**Researcher:** This site on LolB, an outer-membrane lipoprotein from Shewanella loihica, mixes oily side chains with polar and charged ones. How does a minibinder cover the first kind without stranding the others away from water?

The target is: CASHKPIDYAPTQVESANQAEAWELQGKLAVRTPEDKFSTNLYWFHTQTNDDLTLTTMLGTTVMTLNKTPSQASLQIEDKVYQDSDAEELLRRLTGWSIPVDTLPLWITGQVSAQDEVVAVDEQGRPKEVLNHTGSSPWHVSFNSWQEQSGAELPRLLQLERDDIRLKLQVSQWQALTPKRASQPESTDDKQ

The starting binder is: SHVTLRAEATDKDYDTKVLEASARLDGNKAHLSVYLFLQNKKTGKIRIVQILLVVDVDVSKPKSVYNITYTRKDINLEVKMTLTITND

In silico complex, binder last:
């Protein structure tokens, strides 16, 4: 079986963020709805087949954990586990807001999906504003600043709006990951 | 100076799953933060409430105690806060 745990991966450097086979993200997620406004810390472990999101308070207490594969999602709150086939819908049903976990990994790495309409670019040709039309209401995505992490350029601050929900994701750390090797170490020869 | 914030939440419809309270001083102002993770007793739905307040305080005394009450009428939430400032 393919590994989906962070301990089975090693840090790596990439020339472009889209080259990362997996990554870890630490950041702050600010949520604004008509009823509530709050911030949480976000940890996200992303692979080609799995997403593990942990939301914690500013003091580090875990409030919920969301795990997804392409066909199944689970949300854990303390000792209770809730399940659905769709992670975004599961979170929305329990909280009234959600994270677009299927598409957001692309935006985090500065990419756009085939369903994205790029409505503005910056002076360097990078996305500045994007409309994502996957659902019944579009996400409006703003790429508000950029940074370098793991050797690659990626967004620092993303703002996502749909209907009356606004999400701001500030990425403080992004680490590209590669599966740990099982092969023998290569030998090296010294010159002279 | 030493500052502490204690908070108690009361809600007939929601269980408080997480309650965290903290404060910091900036001159004569105290910045209060209370974070609440609430789950409806009947439906299981989640509400996250973050309270951010700035209050004027007197830091010249050896000890000061402030009682602040916050309410959310839409969910019948009451949060009672006690801010304590001590100087050695």

**Modeller:** We can compare variants. Every structure and outcome here is predicted, not measured.

**Researcher:** Take Y35→D on binder strand 3, I48→F on strand 4 and terminal D88→N. Y35 touches target T40 and T57, I48 meets target F38, and D88 has no regular partner.

**Modeller:** Predicted affinity decreases, so the start remains the running best. F48 reaches target F38, V63, M64 and W97, but D35 only grazes the surface. Lost tyrosine packing may outweigh the gain in this setting.

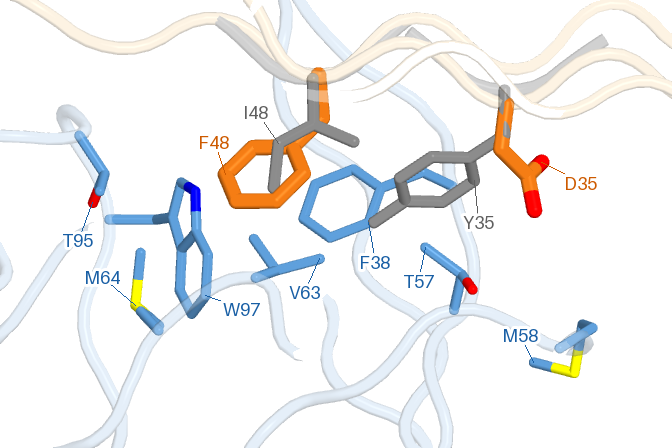
I48→F and Y35→D near target F38, T57 and W97, with old side chains gray, new ones orange and target residues blue. Dashes in these pictures mark polar contacts in a single prediction; the text counts only contacts that most of the models share.

**Researcher:** What about V18→T on strand 2, Y35→H, and Q50→N on strand 4? V18 touches target T61, while Q50 lies against target F38 and hydrogen-bonds to the S39 backbone.

**Modeller:** Predicted affinity decreases sharply. No reliable placement emerges, so contacts cannot explain why.

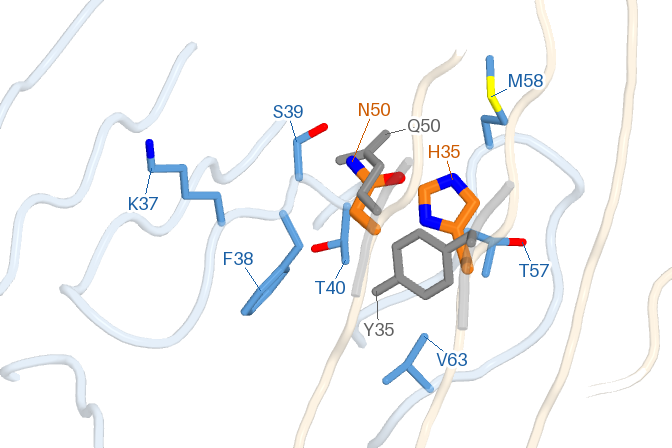
Y35→H and Q50→N near target F38, S39 and T57.

**Researcher:** And I48→K alone, replacing the isoleucine against target F38?

**Modeller:** There is a large decrease in predicted affinity. The binding geometry is uncertain, but burying a charge among hydrophobic residues is probably costly.

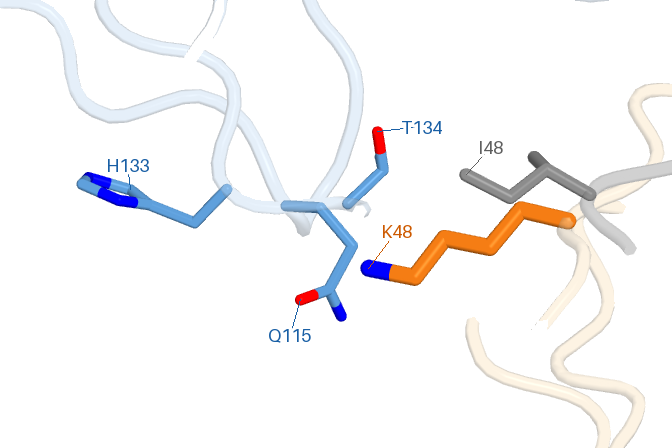
I48→K, with the old binder overlaid on the new pose, near target Q115, H133 and T134.

**Researcher:** Suppose I48→F comes with S22→G and S33→I, on strands 2 and 3? Neither serine consistently touches LolB.

**Modeller:** Predicted affinity increases greatly, making this the running best. F48 spans target F38, V63, M64 and I77, while G22 and I33 make no lasting contact. The ring plausibly fills that hydrophobic patch better, though credit belongs to the three edits together.

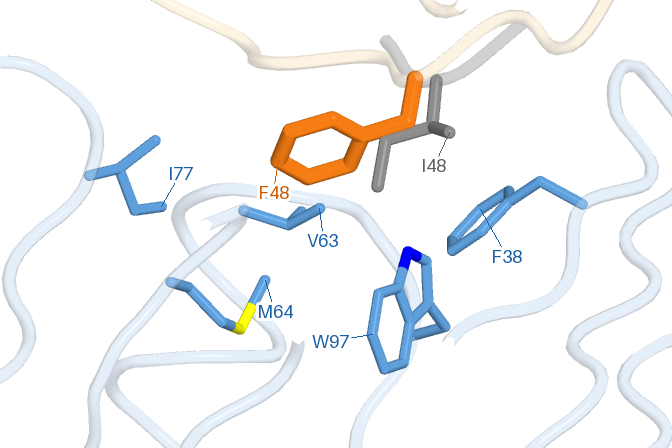
I48→F among target F38, V63, M64, I77 and W97.

**Researcher:** From there, F37→I on strand 3? F37 rests against target I77 and E78.

**Modeller:** A slight increase in predicted affinity carries it forward. I37 keeps both neighbours, and binder L19 now meets target V63. The smaller side chain may let nearby residues settle.

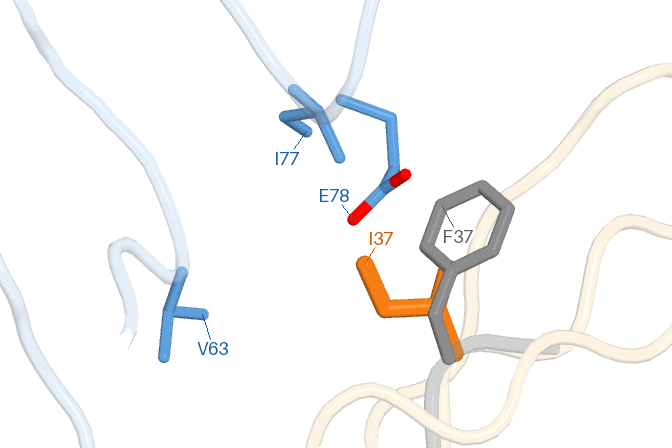
F37→I beside target V63, I77 and E78.

**Researcher:** Consider Y35→T, I46→F and F48→V. Y35 now touches target F38 and T57 and bonds to the M58 backbone. I46, on strand 4, meets target I77, Y82 and L94, and F48 covers the hydrophobic patch.

**Modeller:** Predicted affinity holds about level, and the running best stays. V48 touches only target F38, while F46 preserves a backbone hydrogen bond to target L94. New contacts from binder L19 and E20 may compensate.

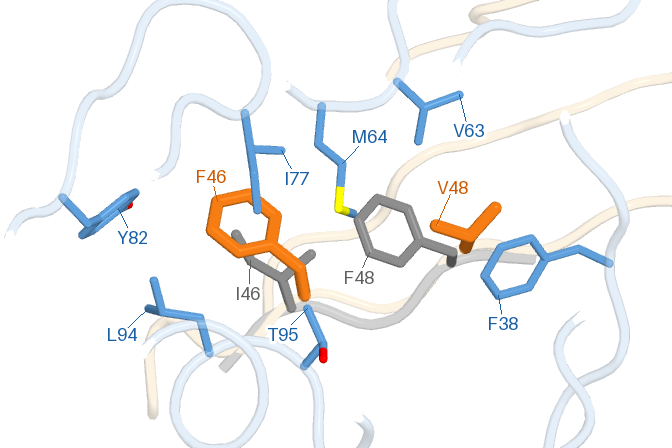
F48→V and I46→F near target F38, I77, Y82 and L94.

**Researcher:** How about Y35→D, K45→F and F48→H? K45, on strand 4, just brushes target R93 and L94.

**Modeller:** Little changes in predicted affinity, so none is kept. D35 retains target T57, H48 retains target F38 and V63, and F45 lies along target L94 to G96. Gains and losses in packing perhaps cancel.

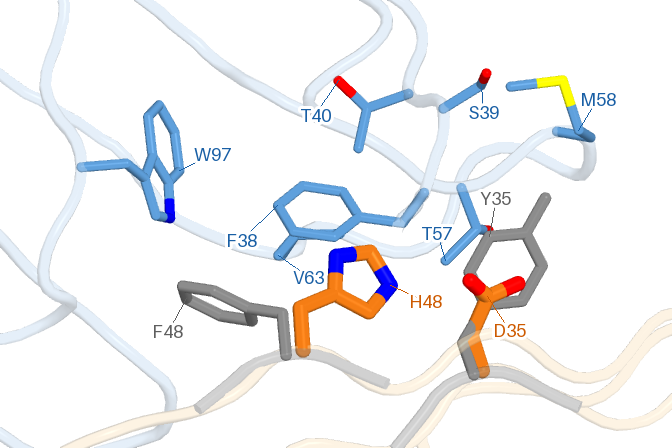
F48→H and Y35→D near target F38, T57 and V63.

**Researcher:** What of K17→N, Y35→S and Q50→S? K17, on strand 2, touches target E78, and the other two share target F38.

**Modeller:** Predicted affinity decreases steeply. N17 hydrogen-bonds to target E78, but both serines hardly reach LolB. Losing their predecessors' packing and bonds to the target backbone together is a likely cause.

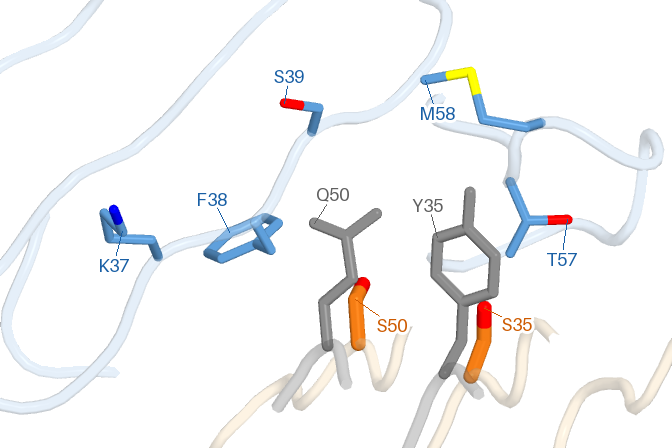
Y35→S and Q50→S near target F38, S39, T57 and M58.

**Researcher:** And Y35→M by itself, removing the ring beside target F38 and T57?

**Modeller:** Predicted affinity is essentially unchanged, and tyrosine stays. Methionine touches both without bonding to the target M58 backbone, suggesting that ring and bond are dispensable.

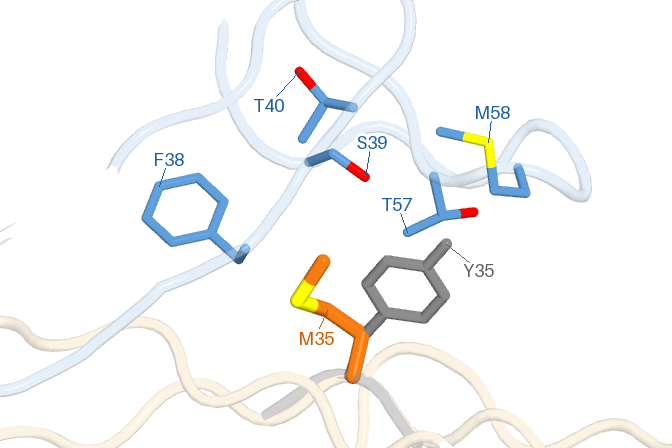
Y35→M beside target F38, T57 and M58.

**Researcher:** Take E20→S, Y35→D and I37→L. E20, on strand 2, hydrogen-bonds to target T57, T61 and the L59 backbone. I37 touches target I77 and E78.

**Modeller:** Predicted affinity increases, and this design becomes the running best. S20 keeps the bond to target T57, D35 touches target F38 and T57, and L37 meets target I77. Binder L19 gains a backbone bond to target T61, and binder I33 reaches target M58. Shorter side chains may let that target loop nestle closer, though no edit is isolated.

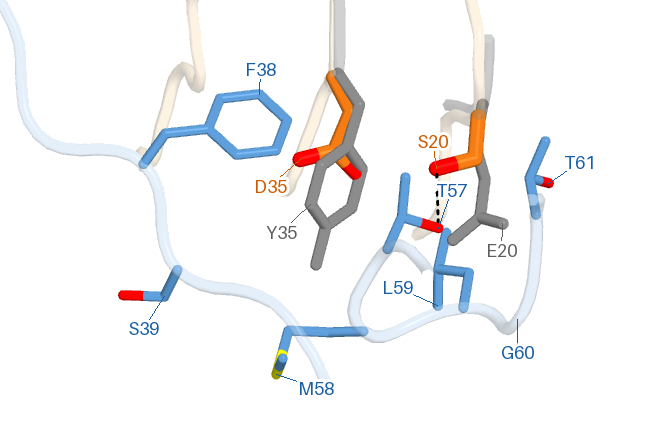
E20→S and Y35→D near target F38, T57, L59 and T61.

**Researcher:** Then K17→N, Q39→M and R72→K? K17 forms a salt bridge with target E78, and Q39, on strand 3, hydrogen-bonds to target K80 and Y82. Loop residue R72 engages target D36 and the E35 backbone.

**Modeller:** Predicted affinity barely moves, leaving the running best in place. K72 keeps both interactions, N17 hydrogen-bonds to target E78, and M39 leans on target K80. Each apparently offers an adequate substitute.

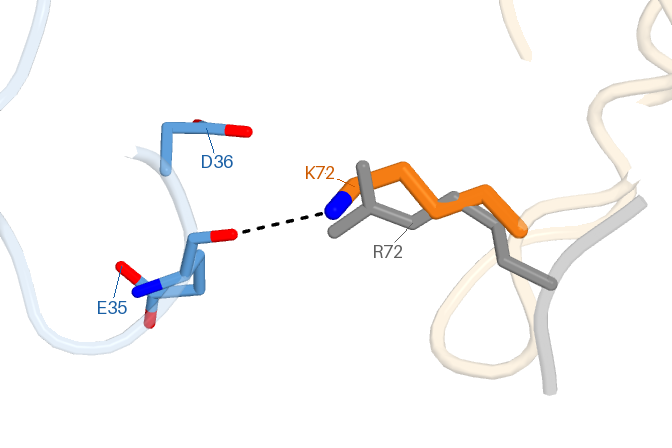
R72→K beside target E35 and D36.

**Researcher:** What happens with T10→V, S20→A and L37→I? T10, on strand 1, lacks a regular partner, S20 bonds to target T57, and L37 touches target I77.

**Modeller:** The design has similar predicted affinity and is not retained. A20 loses the bond but still touches target L59, and I37 shifts to target E78. Small size may matter more than the hydroxyl at position 20.

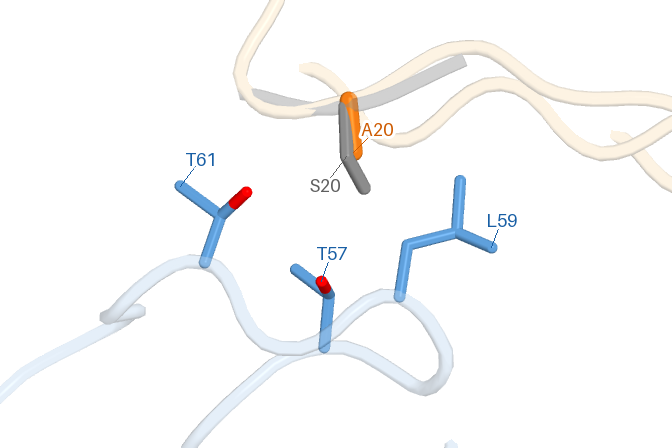
S20→A beside target T57, L59 and T61.

**Researcher:** And K45→Y, where lysine skims target R93 and L94?

**Modeller:** Predicted affinity stays roughly flat, so lysine remains. Tyrosine lies along target L94 to G96 and hydrogen-bonds to that backbone. Binder L37, Q39 and I46 lose contacts, possibly offsetting this.

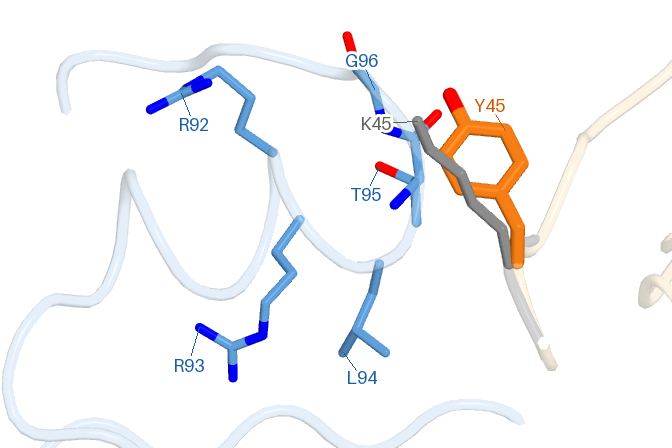
K45→Y near target R93, L94, T95 and G96.

**Researcher:** What about D35→S, where aspartate touches target F38 and T57?

**Modeller:** No appreciable change in predicted affinity follows, and aspartate stays. Serine keeps both contacts, so the charge seems unnecessary.

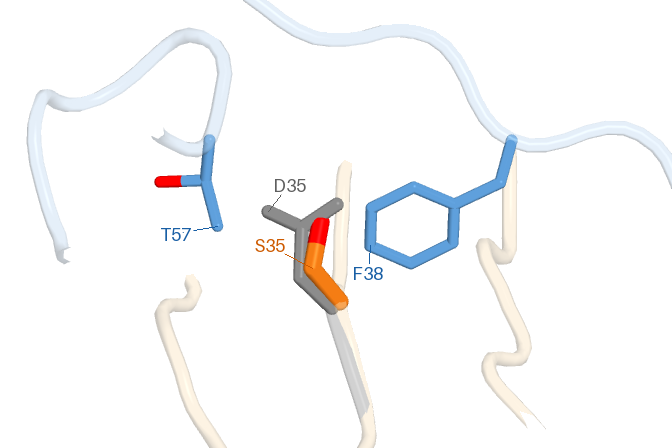
D35→S beside target F38 and T57.

**Researcher:** Which design ranks highest overall?

**Modeller:** The one carrying E20→S, S22→G, S33→I, Y35→D, F37→L and I48→F, with predicted affinity far above the start's: SHVTLRAEATDKDYDTKVLSAGARLDGNKAHLIVDLLLQNKKTGKIRFVQILLVVDVDVSKPKSVYNITYTRKDINLEVKMTLTITND

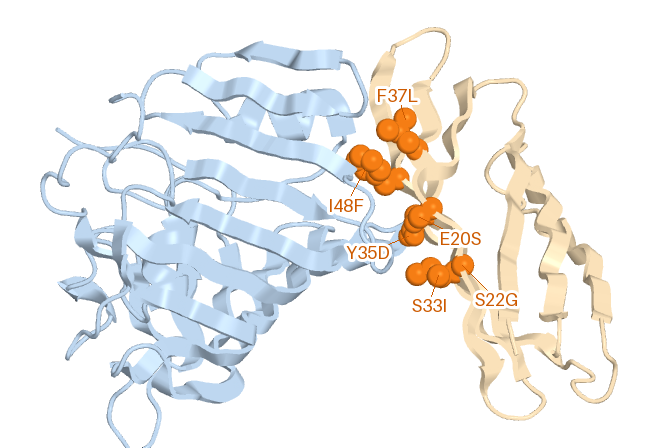
The whole final complex, with the target pale blue, the binder pale orange and side chains that differ from the start as orange spheres.

**Researcher:** So what does LolB want from a binder?

**Modeller:** The predictions favor a hydrophobic centre: binder F48 over target F38, V63, M64, I77 and W97, flanked by aliphatic residues at 37 and 46. Valine and histidine at 48 are tolerated alongside other edits, but lysine is best avoided.

Along the target loop from T57 to T61, they favor a small residue at binder position 20, with L19 and I33 supplying packing. Position 35 accepts varied side chains, depending on its surroundings.

At the rim, the best design pairs binder K17 with target E78, binder R47 and R72 with target D36, and binder Q39 with target K80 and Y82, with some room for substitution. Keeping binder Q50 long enough to reach the target S39 backbone looks prudent: both designs that shorten it lose much predicted affinity, although neither changes it alone.